# Shaping a minibinder against an SGNH/GDSL hydrolase

A serine in a Gly-Asp-Ser motif, the family's signature nucleophile, marks the site on this SGNH/GDSL hydrolase family protein from Bacillota. Facing it was a helical minibinder of 76 residues.

Target sequence: MDKRIDELTKLVEELKAANVLWGKKWVACGDSFTEGDFRDSPETELTFTEGLYAGKKKVYPFFIGRRNHMEVVNEAKCGSTITDLGTRKDSFSIERYKLIPKDADYITLCFGINDDERHQNSPIGKIEDTDNTTFYGAWNIVLEYLITNYPYAKIGIIVTNGCAFPHTEAMRRVARKWAIPYLDIAGDYQVPMMHRVEEKTEACETVKKLRMQQFVVLPSNPHPSIKAHEYESTFIENWLRSL

Starting binder: SKEEELDALWEKIQDPESPDYRAIQNRMAENGGTEEELKNAYAAARKYMLNNPDISIDEVEFFAVLMSYLGIKIIY

A model of the two together, with the target as the first chain:
């Protein structure tokens, strides 16, 4: 009995040591694409029912945290922009970026959809802006603060599916300015969710329609479905491991 | 055809067994919308989507255009 317990204990410690994410603290910042909005979903089980994070929504931070025994803080707030447009008190660049736990090992930033031209249309601004009332300015304030105050945290930007140009390109550019890695879900054809297709052929439009059937909650609520969250979680997890 | 695709999409949201029917009715109720306004929004959305060659005929785009003509914003 005791010898078998010792062997299992050693094996468990070896498995933990082989997983760079095990036990790490991850603060997932964002909007409804991270917090989850399953309004009117036909699914009957929207939360995990047992195990780690039981009672939490089936969204990518908790899929990844469950698989890797991470300490996950889902910081995200539905509807929020990164830019301070004067219309909401919860834009990330107002105060939220300063409230991230100091012991975070990983910080991910998934914004853009609410800022884009099809939604709240945040002014793009200029890459050198220092005021959080433009998209570039908000990103500059946030990234400078996080790099300065969280020097040992692994920081990354998720350019999320559905966010429109030119805000997608602005995020890629500001990530390069600050030497922050980014995961390009919007532009990476190796993550075949609801991609913007280059060709407007009937075949490409058919594939896009079929992917939408799986990867949105409903056509009338086009937030990522549970299947989309689970599907993208493997790509996000691999990317976290590369940070 | 595009006309047939749009007609099928409209029929889908008229089906009480459809989750999309319930979702549309809920958003209408929340915003004080009427069935007449919904029919007018569909007529406008249909005309717009048929006359704009750059717009894909798919369910998500259809609902986005339809909500726009109803004055209902989707917040993410």
């Amino acid at each position: 009995m005791d010898k078998r317990i010792d062997e299992l204990t050693k094996l468990v410690e070896e498995l933990k040591a082989a997983n760079v994410l095990w036990g790490k603290k991850w603060v997932a910042c964002g909007d409804s694409f991270t917090e989850g909005d399953f309004r009117d979903s036909p699914e009957t089980e929207l939360t995990f029912t047992e195990g780690l994070y039981a009672g939490k929504k089936k969204v990518y931070p908790f899929f990844i945290g469950r698989r890797n025994h991470m300490e996950v803080v889902n910081e995200a707030k539905c509807g929020s922009t990164i830019t301070d447009l004067g219309t909401r008190k919860d834009s990330f660049s107002i105060e939220r970026y300063k409230l991230i736990p100091k012991d975070a090992d990983y910080i991910t930033l998934c914004f853009g959809i609410n800022d884009d031209e099809r939604h709240q249309n945040s002014p793009i601004g200029k890459i050198e802006d220092t005021d959080n009332t433009t998209f570039y300015g908000a990103w500059n304030i946030v990234l400078e603060y996080l790099i300065t105050n969280y020097p040992y945290a692994k920081i990354g930007i998720i350019v999320t599916n559905g966010c429109a140009f030119p805000h997608t390109e602005a995020m890629r550019r500001v990530a390069r300015k600050w030497a922050i890695p980014y995961l390009d879900i919007a532009g990476d054809y190796q993550v075949p969710m609801m991609h913007r297709v280059e060709e407007k052929t009937e075949a490409c439009e058919t594939v896009k329609k079929l992917r939408m059937q799986q990867f949105v909650v409903l056509p009338s609520n086009p937030h990522p479905s549970i299947k989309a969250h689970e599907y993208e979680s493997t790509f996000i997890e691999n990317w976290l491991r590369s940070l | 055809s595009k006309e047939e695709e749009l007609d099928a999409l409209w029929e889908k949201i008229q089906d009480p067994e459809s989750p999309d029917y319930r979702a549309i009715q809920n958003r209408m109720a929340e915003n004080g919308g009427t069935e007449e306004e919904l029919k007018n929004a569909y007529a406008a959305a249909r005309k717009y989507m048929l006359n704009n060659p750059d717009i894909s005929i798919d369910e998500v785009e259809f609902f986005a255009v339809l909500m726009s003509y109803l004055g209902i914003k989707i917040i993410y």

All structures and outcomes here were computed, and none was checked by experiment. Each variant changed the binder and was compared with the working design, the best one up to that point.

## 1. E59V

E59V reduced predicted target engagement. The binder's E59, in helix 4, had rested against target P219, and with valine the model could not place the binder reliably. The short, branched side chain may have suited both the helix and that surface less well.

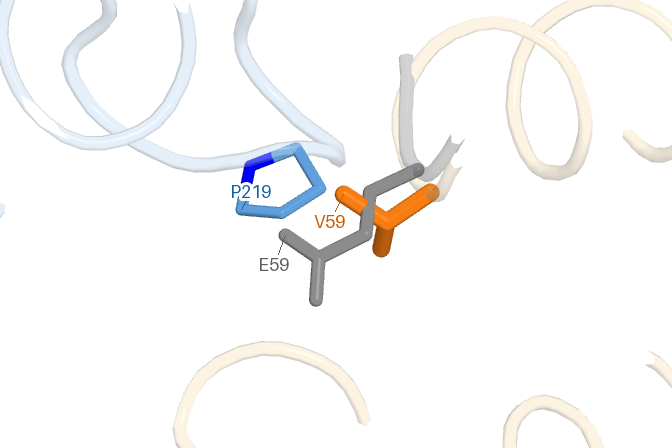
E59V beside target P219, with the old side chain gray, the new one orange and target residues blue. The close-ups each come from a single predicted structure, whose polar contacts are dashed; the text counts only contacts that most of the models share.

## 2. R27Q and D58I

Next came R27Q with D58I, giving a much looser predicted binder. In helix 2, R27 had hydrogen-bonded to the target's S220 backbone, despite the like charge of target R39 nearby. D58, in a loop, had formed a salt bridge with target K208 and touched M212. No dependable pose remained, and either change could have been responsible.

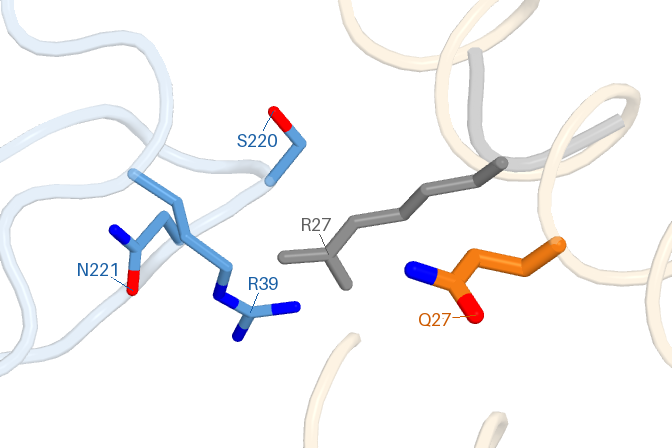
R27Q with target R39, S220 and N221.

## 3. P19W and R27Y

Following P19W and R27Y, predicted binding fell sharply. P19, in helix 2, had lain against target L218. Two bulky rings may have been hard to accommodate, but the pose was too uncertain to say.

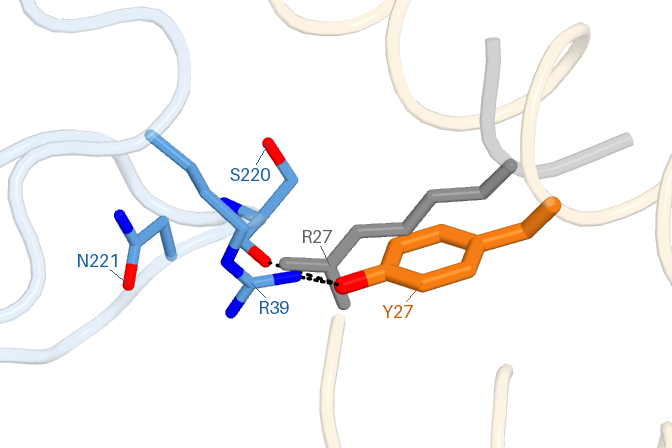
R27Y with target R39, S220 and N221.

## 4. R27T

R27T alone lowered modelled engagement and left the pose unresolved. Removing the repulsion with target R39 was evidently not enough. Arginine's long, flexible reach toward the S220 backbone may have been worth more.

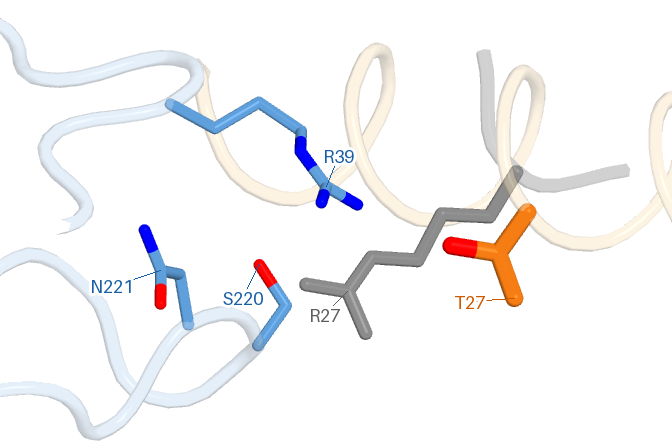
R27T with target R39, S220 and N221.

## 5. D20I and I75L

The pair D20I and I75L produced a far weaker predicted binder. D20, in helix 2, had packed against target P219, and I75, in the C-terminal tail, against target G79. With no trustworthy placement, the effects of losing a charge and reshaping a hydrophobic side chain could not be separated.

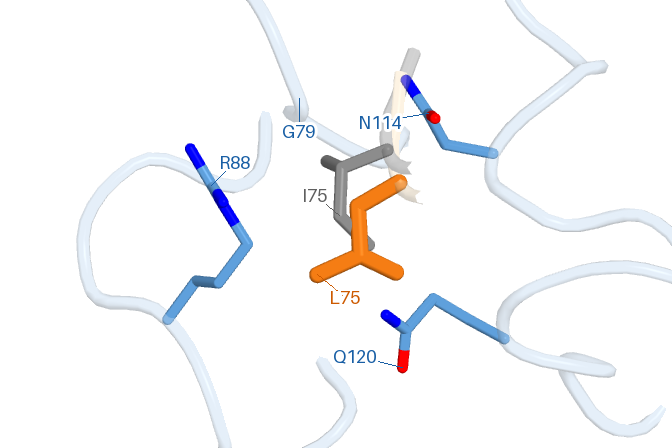
I75L with target G79, R88, N114 and Q120.

## 6. F63L

After F63L, computed binding dropped steeply. The ring of F63, in helix 4, had covered target P219 and S220, and the leucine variant found no convincing pose. Aromatic faces stack well on proline, which leucine probably could not match.

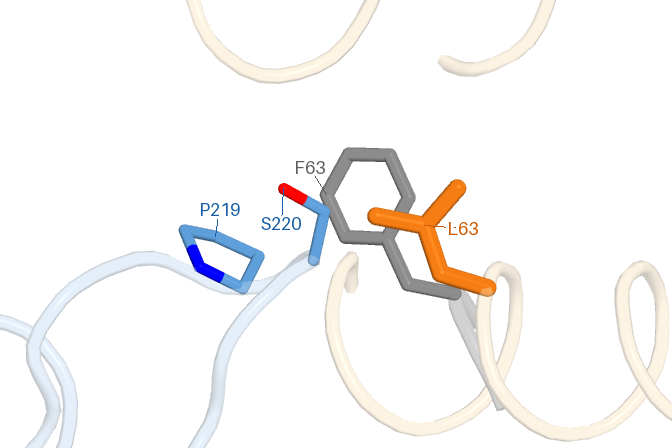
F63L with target P219 and S220.

## 7. Y76W

The predicted effect of Y76W was weaker engagement. Y76, the binder's last residue, had hydrogen-bonded through its backbone to target S32, G79 and N114 while nestling among F33, I113, H119, P222 and H223. Tryptophan left the docking uncertain, perhaps because its larger ring fitted this pocket less comfortably.

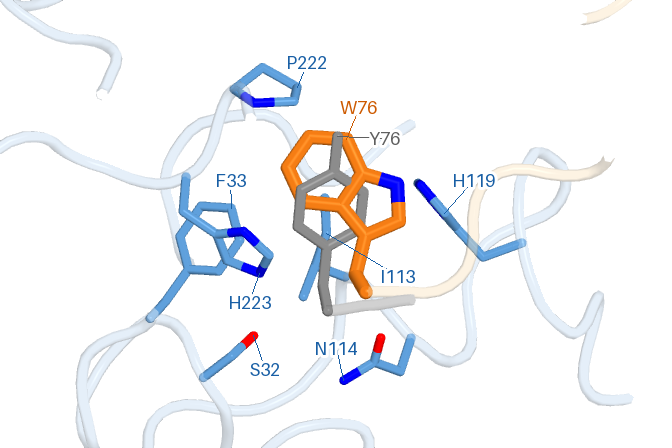
Y76W among target S32, F33, I113, N114, H119, P222 and H223.

## 8. R27S and E30D

With R27S and E30D, the binder was expected to hold far more loosely. E30, also in helix 2, had only grazed target R39. Both side chains became shorter and the model settled on no clear pose, consistent with a need for arginine at 27, though E30D may have contributed.

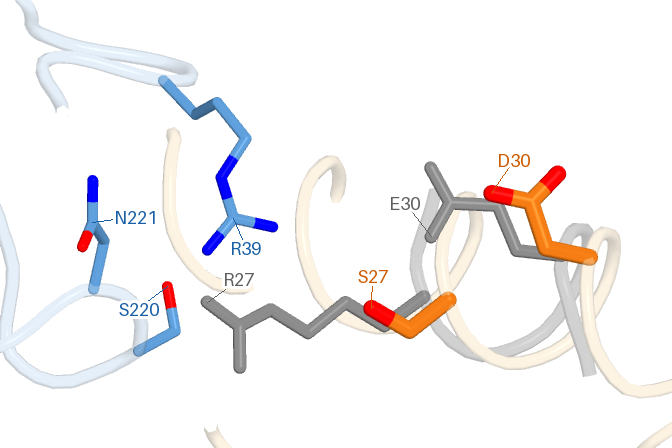
R27S and E30D with target R39, S220 and N221.

## 9. G33L

Following G33L, predicted binding was greatly enhanced. Neither glycine nor leucine in this binder loop made lasting contact with the target. Elsewhere, binder P19 and R27 gained packing against target P42 and R39, respectively, while binder D54 lost a backbone hydrogen bond to K200 and V60 lost touch with P222.

These shifts did not readily explain so large a gain. Leucine may have restricted a flexible loop and steadied helix 2. G33L entered the working design.

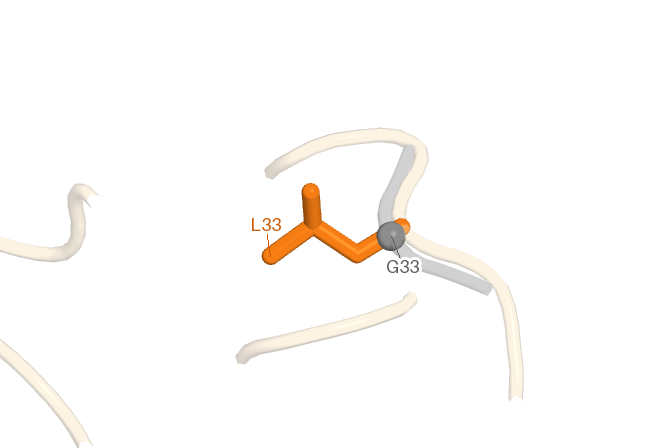
G33L, with no target residue close enough to be drawn.

## 10. D58Q

D58Q cut modelled engagement severely. In the working design, D58 lay against target K209, and glutamine left no reliable pose. As neutral isoleucine had also featured in a large loss, an acid probably suited this spot beside target K208 and K209.

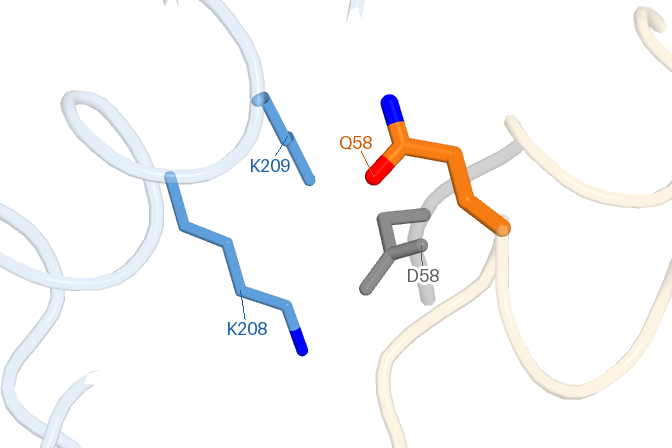
D58Q laid onto the earlier design's pose, with target K208 and K209.

## 11. V60I

The V60I variant was predicted to bind about as tightly as the working design. In helix 4, isoleucine kept valine's packing on target M212 and P219 and also reached P222, while binder E59 picked up M212. The patch apparently had room for extra bulk without rewarding it, and valine stayed.

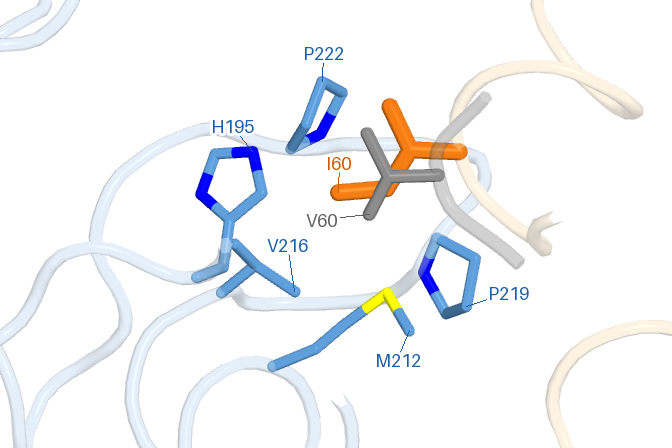
V60I with target H195, M212, V216, P219 and P222.

## 12. I75Y

After I75Y, computed binding was essentially unaltered. Tyrosine traded contact with target G79 for packing on Q120 and a backbone hydrogen bond to H223, while binder I74 came away from P222. The gains and losses seemed to cancel, and the change was not kept.

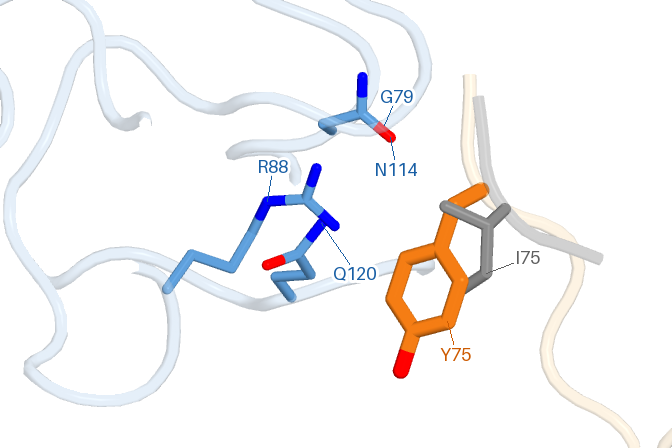
I75Y with target G79, R88, N114 and Q120.

## 13. E59S and Y76W

Together, E59S and Y76W greatly reduced predicted engagement. Serine still touched target P219. Tryptophan kept the pocket's packing and added a hydrogen bond to target H119, but lost the backbone bond to G79. Such small differences hardly accounted for the drop, although both positions had already been sensitive to single changes.

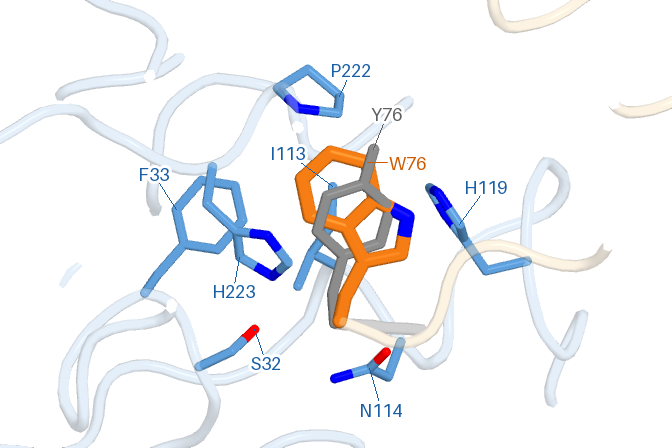
Y76W among target S32, F33, I113, N114, H119, P222 and H223.

## 14. P19D

P19D yielded a tighter predicted binder. Aspartate touched target P42 just as proline had. Farther off, binder I55 gained packing on target T201 and E205, and V60 regained P222 as I74 lost it. The benefit may have been indirect, perhaps because aspartate sits well near the start of a helix. P19D was carried forward.

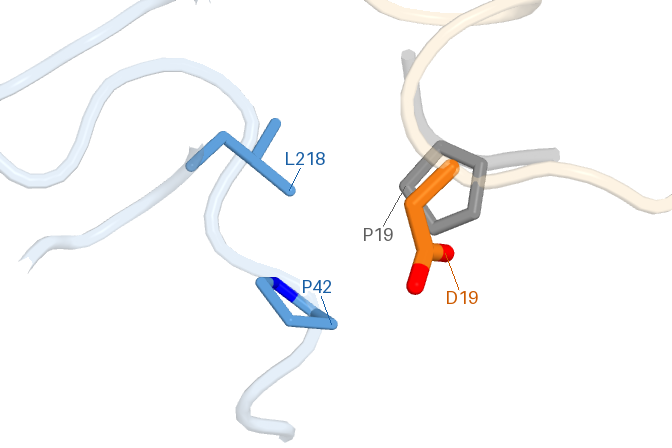
P19D with target P42 and L218.

## 15. D20P and R22K

Following D20P and R22K, modelled binding collapsed. D20 had only brushed target L218, P219 and S220, whereas R22, also in helix 2, had held target D40 through a salt bridge and a hydrogen bond to its backbone. The new pose was indeterminate. Proline could have distorted the helix, or lysine could have failed to reproduce arginine's bonding geometry.

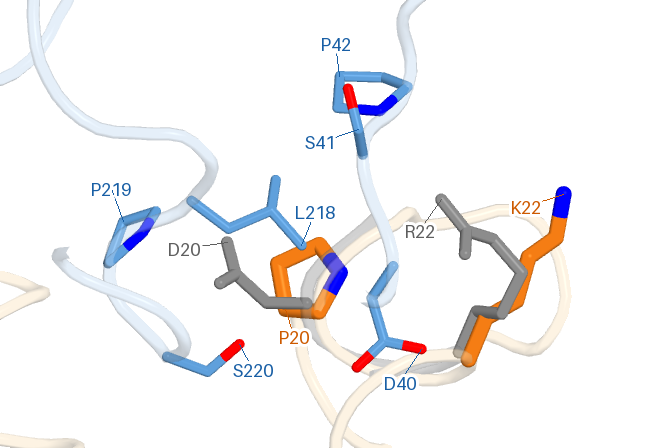
R22K and D20P with target D40, S41, P42, L218, P219 and S220.

## 16. I55L and M67Y

The combination of I55L and M67Y improved predicted engagement. In the loop before helix 4, leucine kept isoleucine's contacts with target K200 and T201 but gave up E202 and E205. Within that helix, M67 had scarcely reached target S220, whereas tyrosine packed against it and hydrogen-bonded to its backbone. Binder D20 also gained a hydrogen bond to S220, and D19 met L218.

A firmer grip around S220 was a plausible explanation, but neither change was tested alone. Both joined the working design.

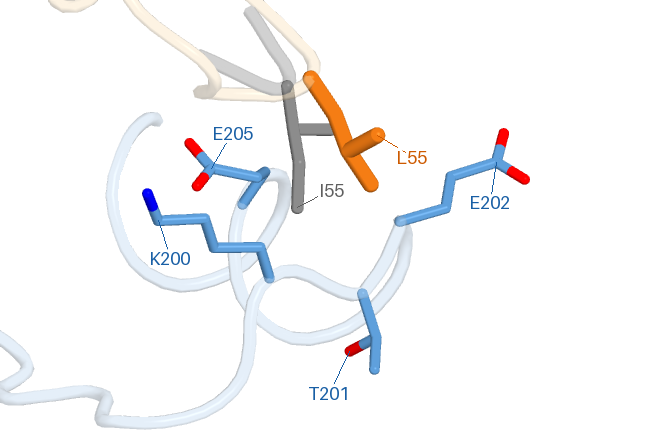
I55L with target K200, T201, E202 and E205.

## 17. I75D

I75D gave a binder of comparable predicted strength. Aspartate preserved the packing on target G79 and the backbone bond to H223, and added a salt bridge with R88. Binder L55 and S56 also gained backbone bonds to target E205. The cost of stripping water from the new charge may have offset these gains, and isoleucine stayed.

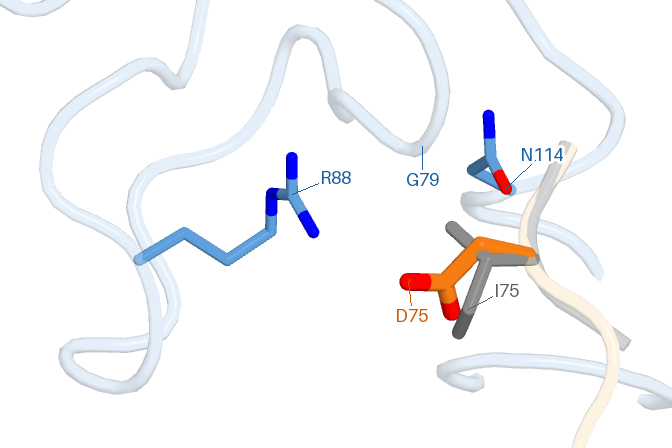
I75D with target G79, R88 and N114.

## 18. Y76R

After Y76R, predicted binding was much weaker. Arginine hydrogen-bonded to target H119 and restored the backbone bond to G79, but lost the bond to N114 and the packing on F33 and P222. Binder I75 also left G79, while D54 gained contact with target K200. A flexible, charged chain seemed a poor substitute for tyrosine's ring.

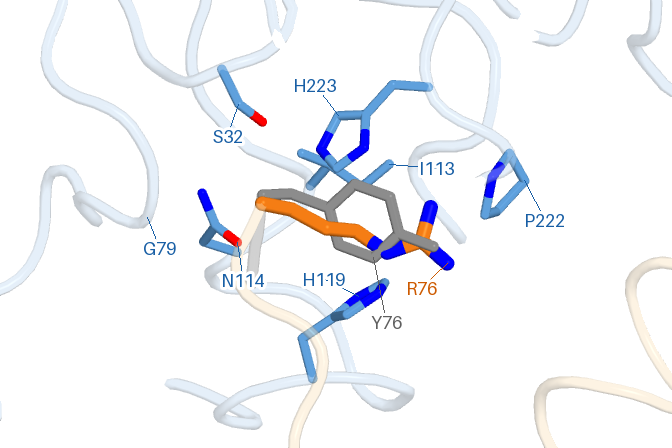
Y76R among target S32, G79, I113, N114, H119, P222 and H223.

## The final design

The best design came from variant 16 and carried P19D, G33L, I55L and M67Y. It was predicted to bind far better than the start, with a confidently modelled interface.

Final binder: SKEEELDALWEKIQDPESDDYRAIQNRMAENGLTEEELKNAYAAARKYMLNNPDLSIDEVEFFAVLYSYLGIKIIY

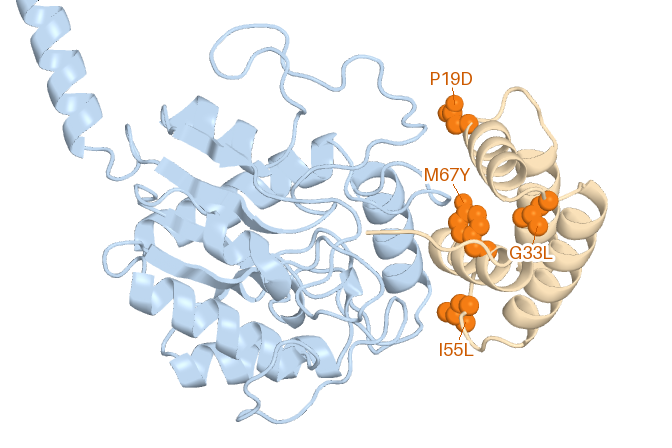
The final complex, with the target pale blue, the binder pale orange and side chains that differ from the start as orange spheres.

## What this target wants

The predictions favor a terminal tyrosine at binder position 76, packed among target F33, I113, H119, P222 and H223, with its backbone bonded to S32 and N114. Along the target's P219 and S220, they favor phenylalanine at 63 and glutamate at 59, with either valine or isoleucine at 60 against M212 and P222. Tyrosine at 67 and leucine at 55 were supported only as a pair.

Around the edge, they favor aspartate at 58 near the target's lysines, aspartate at 19, and arginine at 27 despite neighboring target R39. Binder D20 and R22 are worth keeping, on weaker evidence from paired changes. Away from the interface, leucine at 33 gave the largest predicted step forward.

The models argue against tryptophan or arginine at 76, leucine at 63, neutralizing 58 and shortening 27 or 59. Position 75 tolerated tyrosine and aspartate, but neither helped, so an added contact alone was no guarantee of better predicted binding.